# Fitting an antibody Fv to a glutaredoxin domain

The target is a glutaredoxin domain-containing protein from Chloroflexota, and the sequence here may cover just one domain. The binding site combines a largely hydrophobic patch of β-strands with a neighbouring helix and several loops.

Target sequence: MINETLEPIIMYKSTTCPHSWSVERWLKSKNINTTFINIDKEPGARAVVQSLNNGYASVPTLIFPDGTQLTEPSFRQLRHKLGIQSPTLSQRLKGLFGR

Starting Fv: VH: EVKLEESGGGLVQPGGSMKLSCAASGFNFRNYAMDWVRQSPEKGLEWVAEIESKANKYAIHYAESVKGRFTVSRDDSKSSVYLQMNSLRAEDTGIYYCSGPAYEYWGQGTLVTVSA VL: QVVLTQSPGIMSASPGEKVTITCSASSSSYLHYWFQQKPGTSPKLWIYSTRLLASGVPARFRGSGSGTSYSLTISRMEAEDAATYYCQQAKDGTVTFGGGTKLEIK

This is the structural model for those sequences.
């Protein structure tokens, strides 16, 4: 999934959007390679988001390296899309028993 | 079908003024930013200005080369965007395009020649 | 202001050949667009958001890159792909274009 390419996630955000702040902070805390584009500051960026979202400038809007999109995602959707989960109990037990 | 049509170009002397118009149809014009881009053999494609929709307070951005000389405006009731060009210089010569939304559509361009 | 440098300025490719055009930014930025232009016509949006193909663009085209290094790739050159390609980016309220790459068919 995301970790199999070197290309970043592209995330459109706005200056005053709390949801954008939360997602940005989370992505950075996980060291997820992301390019952030502020639609309030970059010419043309708002129109791109509008074309992606049926005329709405909905943020955050994320474009993944595989070309798929999430708009205003929950953290559950983000984790699922990125394959970020705690190691399974089985994986932890393999580590402890060291083979 | 989306159409953009520029008009108002022509020959003008250095220091002169000219106003370009762009008539849009086939999309909900009032919801989108619109851009002016010019092209010349010497400089290639050069962005000139952008004007945002009403929902974004008609925010305007200009290229540094035209600040103070050019004014972009729009009239949503006529689905039109305009470029008032003052204090024209030889380096302003080129084909002027209007473009949007998101540079997806371009007009055919209108030629502006600034020459003595 | 970010300067975009395209390379090469001119190139030729035979039908079926893989083509790569590069766009380098003078500082770390995000490349928004690639445009295709044929003589006597207006530019056409070709790639947006670095790697999304505009409507009607053949799947043989690919955009990629991050930071200061961006590229447009054609997996197999076709005669209709002969055109000039421009990269473009926006940063800090301004927009800049690369100088263009003229791609010719052999």
């Amino acid at each position: 999934m995301i970790n199999e390419t070197l290309e970043p996630i592209i995330m459109y955000k706005s200056t005053t959007c709390p949801h954008s702040w939360s997602v940005e902070r989370w992505l950075k805390s996980k060291n997820i390679n992301t390019t952030f584009i502020n639609i309030d500051k970059e010419p043309g960026a708002r129109a791109v988001v509008q074309s992606l979202n049926n005329g709405y400038a909905s943020v955050p809007t994320l474009i993944f390296p595989d070309g798929t999109q999430l708009t205003e995602p929950s953290f559950r959707q983000l984790r699922h899309k990125l394959g970020i989960q705690s190691p399974t109990l089985s994986q932890r037990l393999k580590g402890l028993f060291g083979r | 079908e989306v159409k953009l049509e520029e008009s108002g170009g022509g020959l003008v002397q250095p220091g002169g003024s000219m106003k370009l118009s762009c008539a849009a149809s086939g999309f909900n014009f009032r919801n989108y930013a619109m851009d002016w881009v010019r092209q010349s053999p010497e400089k290639g494609l050069e962005w000139v200005a952008e004007i945002e929709s009403k929902a974004n307070k008609y925010a305007i951005h200009y290229a540094e080369s035209v600040k103070g000389r050019f004014t972009v405006s729009r009239d949503d009731s006529k689905s039109s965007v305009y470029l008032q060009m003052n204090s024209l210089r030889a380096e302003d010569t080129g084909i002027y395009y209007c473009s949007g939304p998101a540079y997806e559509y371009w007009g055919q361009g209108t030629l502006v020649t600034v020459s003595a | 202001q970010v300067v975009l440098t395209q390379s090469p300025g001119i190139m030729s490719a035979s039908p079926g050949e893989k083509v790569t055009i590069t766009c380098s930014a003078s500082s770390s930025s995000y490349l928004h667009y690639w445009f295709q232009q044929k003589p006597g016509t207006s530019p056409k949006l070709w790639i947006y958001s670095t790697r999304l193909l505009a409507s009607g663009v053949p799947a043989r085209f690919r955009g990629s890159g991050s930071g200061t290094s961006y590229s447009l790739t054609i997996s197999r050159m076709e005669a209709e792909d002969a055109a000039t390609y421009y990269c473009q980016q926006a940063k800090d309220g301004t927009v800049t274009f690369g100088g263009g790459t003229k791609l010719e068919i052999k």

None of these antibodies has been made or assayed, so every structure and binding effect is a computational prediction. Numbering runs sequentially along each chain and follows no antibody scheme.

Initially, the light chain covers the target's strand residues Ile10, Tyr12, Ile37 and Ile63 and reaches its loop around Glu42. The heavy chain meets target Pro43 and the helix carrying Arg46, Ala47 and Gln50. Each mutant is built on, and compared with, the best design so far, called the template.

## The strand patch and the helix edge

The mutant heavy E50Y/light S49F ranks far worse than the starting Fv. In the template, heavy Glu50 packs against target Pro43 and hydrogen-bonds to the target's Gly44 backbone, while light Ser49 hydrogen-bonds to target Tyr12. Both give way to bulky rings, which could crowd the interface and disrupt these bonds. The mutant cannot be placed reliably on the target, and either replacement could be responsible.

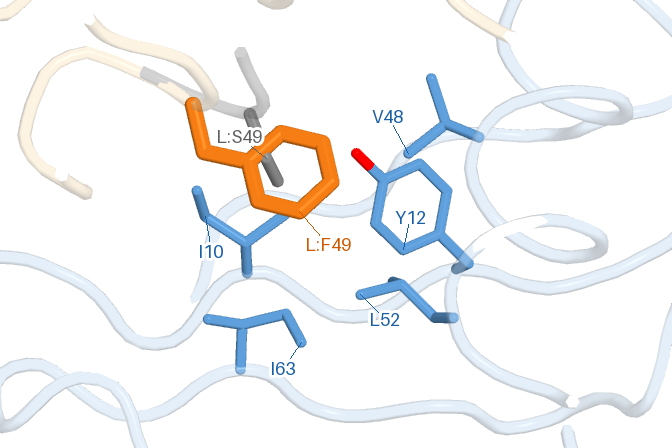
Light S49F near target Ile10, Tyr12 and Ile63, with the old side chain gray, the new one orange and target residues blue. Throughout, dashed lines are the polar contacts of just the one model drawn; only those that persist from model to model count as bonds in the text.

With light Y30R/L52Y, predicted binding is greatly reduced. Light Tyr30 normally rests on target Ile37, and light Leu52 on target Ile63. The mutant offers these greasy partners a charged side chain and a larger aromatic one, plausibly a poor match, though its binding geometry is too uncertain to tell.

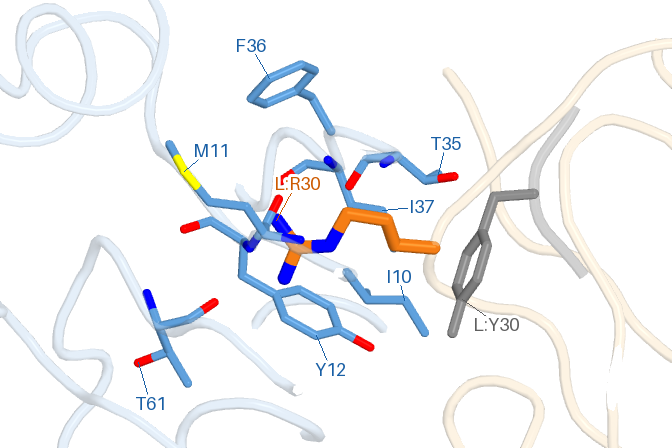
Light Y30R, superimposed on the template's pose, near target Ile10, Thr35 and Ile37.

Heavy E52Q/light L52F/light T94Y is also predicted to be strongly deleterious. Heavy Glu52 forms a salt bridge with target Arg46 that neutral glutamine cannot keep. Rings also replace light Leu52, beside target Ile63, and light Thr94, which only grazes target Pro43. No dependable complex emerges.

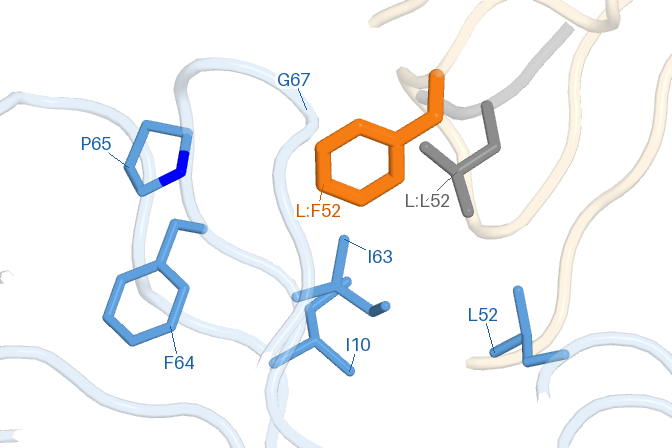
Light L52F among target Ile10, Leu52 and Ile63.

Heavy E52Q/light T94Y, which leaves light Leu52 alone, ranks worse than the template. The pose remains uncertain, and the cost could come from the lost salt bridge or the bulk at light 94. The drop is smaller than in the triple mutant, suggesting that phenylalanine at light 52 does additional harm.

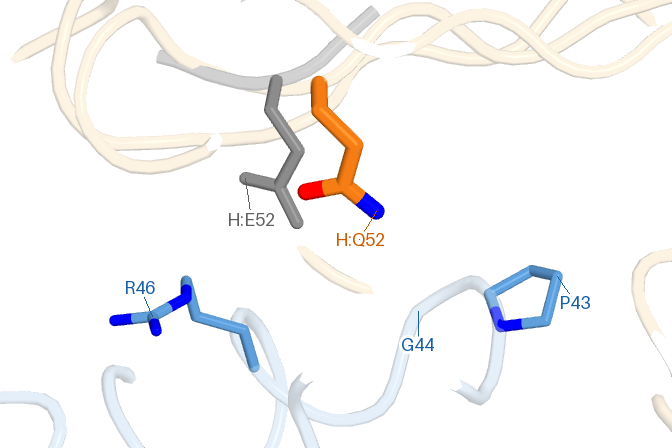
Heavy E52Q beside target Pro43, Gly44 and Arg46.

## The Glu42 loop and the heavy-chain CDRs

Light A90T leaves predicted binding essentially unchanged. Alanine scarcely reaches target Glu42 and Pro43, whereas the larger threonine packs against the proline. Light Tyr48, Arg51 and Leu52 also gain contacts, but light Lys91 and Gly93 lose their backbone hydrogen bonds to target Glu42 and Lys41. Gains and losses may cancel, and the template stays.

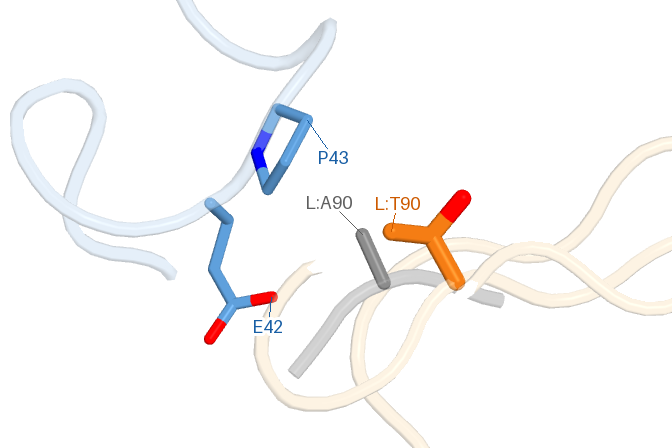
Light A90T next to target Glu42 and Pro43.

For heavy Y58G, the modelled interaction gets stronger, and this mutant becomes the template. Neither tyrosine nor glycine makes lasting contact with the target, so the contacts do not explain the gain. Glycine might let CDR-H2 settle differently, but that is conjecture.

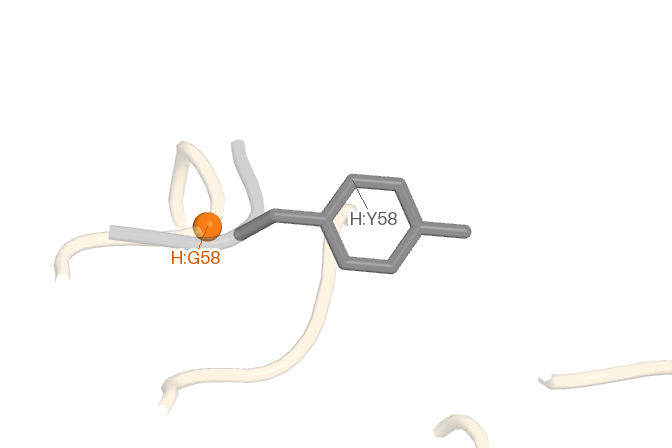
Heavy Y58G, with no target residue near enough to draw.

Heavy Y32L/K57G/P101G ranks much worse, so the template is kept. Heavy Tyr32 lies against target Gln50, heavy Pro101 brushes target Ala47, and heavy Lys57 has no stable partner on the target. Losing the aromatic face could matter, as could loosening two loops with glycines. With three replacements and no trustworthy pose, these possibilities cannot be separated.

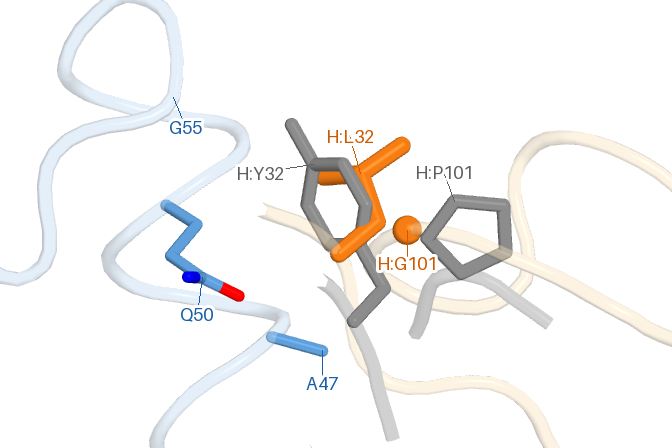
Heavy Y32L and P101G near target Ala47, Gln50 and Gly55.

## CDR-L2 and the surrounding rim

Light S49G sharply reduces predicted binding. Serine hydrogen-bonds to target Tyr12, while glycine has no side chain to do so, and the model no longer settles on a convincing complex. This single replacement shows that light 49 matters in itself, probably through that bond, although glycine may also make the loop too flexible.

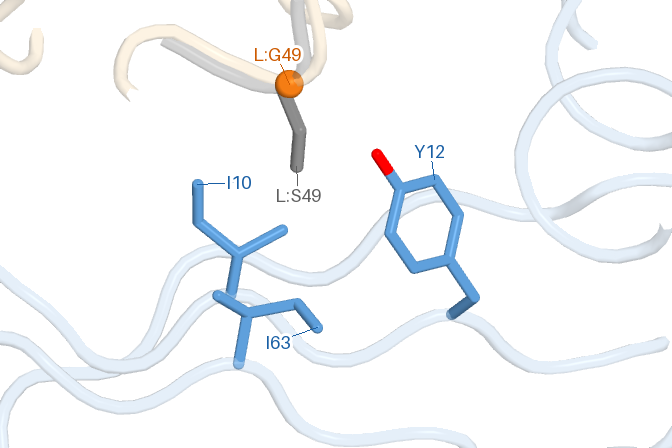
Light S49G facing target Ile10, Tyr12 and Ile63.

Light T50V/A90T is predicted to be beneficial and becomes the new template. Threonine at light 50 only skims target Ile10, but valine, similar in shape with a methyl in place of the hydroxyl, packs against it. Light 90 stays in marginal contact with target Glu42 and Pro43. Because A90T alone is neutral on the starting Fv, valine is the likelier contributor, though it is not tested separately.

The interface also shifts. Heavy His61 gains packing on target Pro43, and light Leu31 on target Gly44, while heavy Glu50 loses both its contacts and heavy Glu52 loses its salt bridge. Those interactions are apparently dispensable in this background.

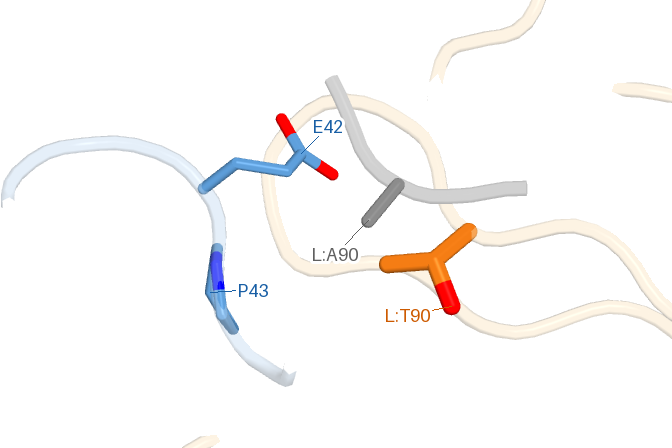
Light A90T, shown with target Glu42 and Pro43.

Heavy N31K is predicted to be neutral and is not adopted. Both asparagine and lysine hydrogen-bond to target Gln50 through their own backbone, which may be why a different side chain changes so little.

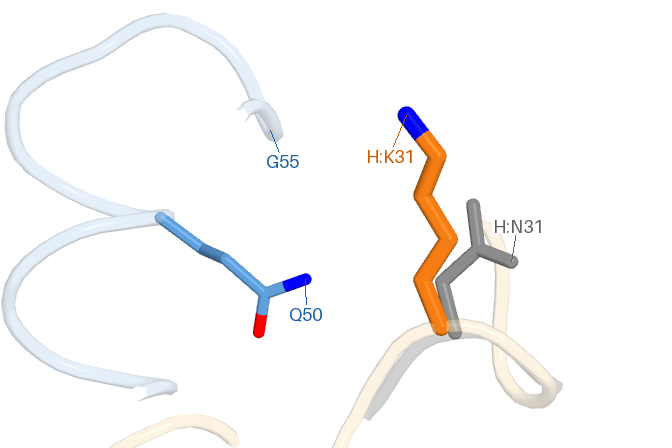
Heavy N31K near target Gln50 and Gly55.

The modelled interaction becomes far weaker with light S49I/K91N, and no reliable pose is found. Light Lys91 has only a glancing contact with target Glu42 in this template, so suspicion falls mainly on light 49. Isoleucine, like glycine and phenylalanine before it, lacks the hydroxyl that bonds to target Tyr12. A contribution from K91N remains possible.

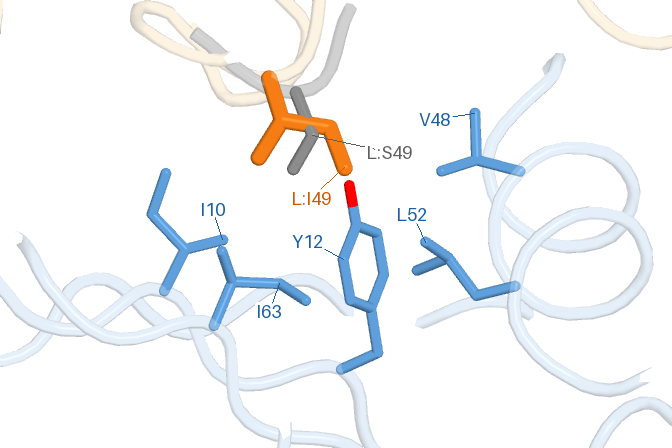
Light S49I among target Tyr12, Val48 and Ile63.

Light R51M ranks far below the template. Light Arg51 forms a salt bridge with target Glu7, hydrogen-bonds to the backbone of target Pro8, Ile63 and Phe64, and packs against target Ile10, Ile63, Phe64, Pro65 and Gly67. Methionine keeps a long, flexible side chain but has neither the charge nor the hydrogen-bond donors. The mutant has no well-defined binding mode, suggesting that the guanidinium group anchors this loop.

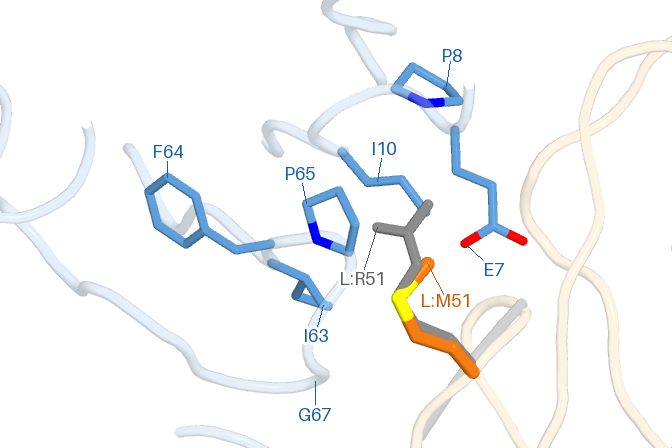
Light R51M surrounded by target Glu7, Pro8, Ile10, Ile63 and Phe64.

## CDR-L3 and the hydrophobic patch

After light D92H, predicted binding is about the same, and the template stands. Light Asp92 sits near the like-charged target Glu42. Histidine removes that pairing and makes a backbone hydrogen bond to the glutamate. The lack of a gain suggests that the repulsion costs little, perhaps because water screens it.

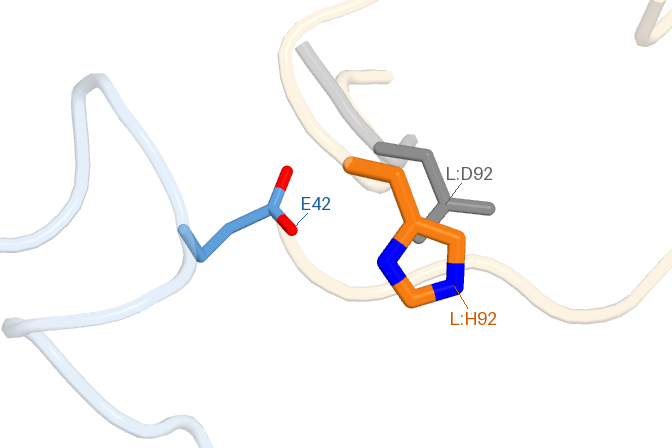
Light D92H beside target Glu42.

Heavy N28T/light L52V/light T90A improves predicted binding and takes over as the template. Heavy 28 has no persistent target contact before or after. At light 52, valine keeps leucine's packing on target Leu52 and Ile63 but gives up target Gly67, and light Ala90 just reaches target Glu42. Elsewhere, light Tyr48 gains target Ser51 and heavy Ala102 loses target Val48. A smaller aliphatic residue may seat better at light 52, consistent with the poor showing of mutants carrying rings there, but this trio does not isolate it.

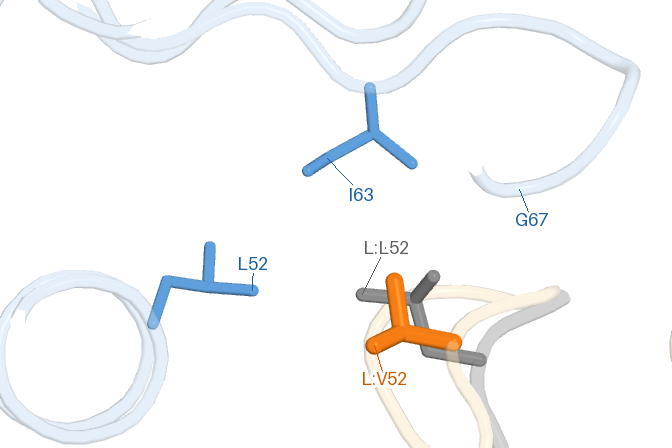
Light L52V against target Leu52, Ile63 and Gly67.

Restoring threonine with light A90T ranks better, and the replacement is kept. It merely trades a faint contact with target Glu42 for one with target Pro43. The larger change is at light Tyr30, which leaves target Glu42 and packs on target Pro8, Ile10 and Thr35, while light Ser66 loses its contact with that proline. The benefit therefore seems indirect, and it depends on context, since A90T is neutral in the starting Fv. It also suggests that the preceding mutant's gain comes from heavy N28T, light L52V or both.

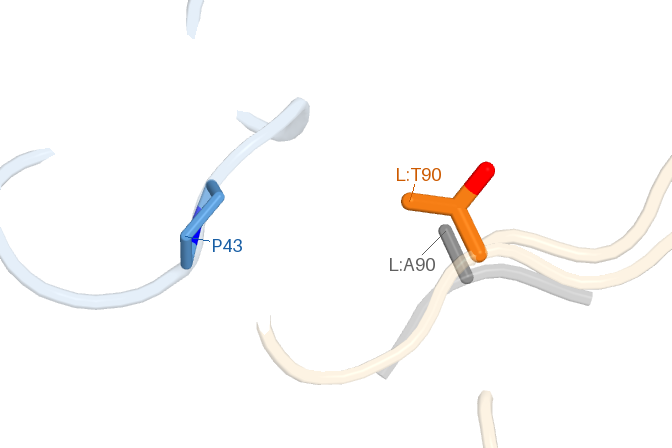
Light A90T alongside target Pro43.

## What the target asks of a binder

This last mutant is the best overall. It carries heavy N28T/Y58G and light T50V/L52V/A90T, ranks far better than the starting Fv, and has a confidently predicted interface.

Final Fv: VH: EVKLEESGGGLVQPGGSMKLSCAASGFTFRNYAMDWVRQSPEKGLEWVAEIESKANKGAIHYAESVKGRFTVSRDDSKSSVYLQMNSLRAEDTGIYYCSGPAYEYWGQGTLVTVSA VL: QVVLTQSPGIMSASPGEKVTITCSASSSSYLHYWFQQKPGTSPKLWIYSVRVLASGVPARFRGSGSGTSYSLTISRMEAEDAATYYCQQTKDGTVTFGGGTKLEIK

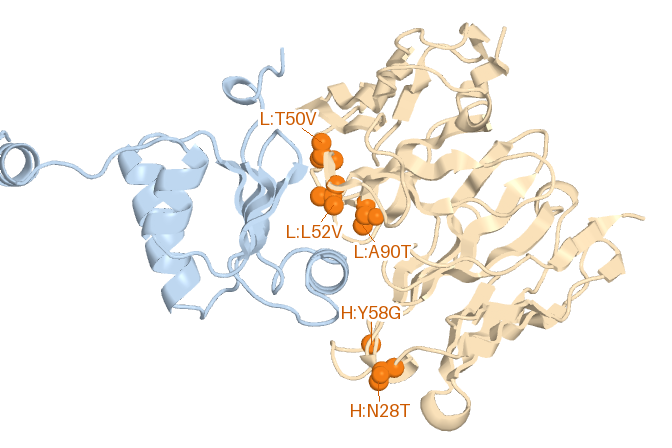
The final complex, with the target pale blue, the Fv pale orange and side chains that differ from the start as orange spheres.

The predictions favor an interface centred on CDR-L2. Light 49 calls for serine's small hydroxyl side chain to meet target Tyr12, and light 51 for arginine to engage target Glu7 and the nearby backbone. Around them, compact hydrophobic residues appear to fit: light Val50 on target Ile10, and light Val52 on target Leu52 and Ile63. Light Tyr30, Leu31 and Tyr48 extend the packing across the strands and helix, while heavy Tyr32, Asn56 and Ala102 cover target Gln50, Arg46 and Ala47.

Glycine at heavy 58 and, in the final background, threonine at light 90 are favored despite little or no direct contact. Heavy 31 and light 92 tolerate the alternatives tried. The predictions argue most clearly against removing the light Ser49 hydroxyl or the light Arg51 guanidinium and, more tentatively, against placing an aromatic ring at light 52.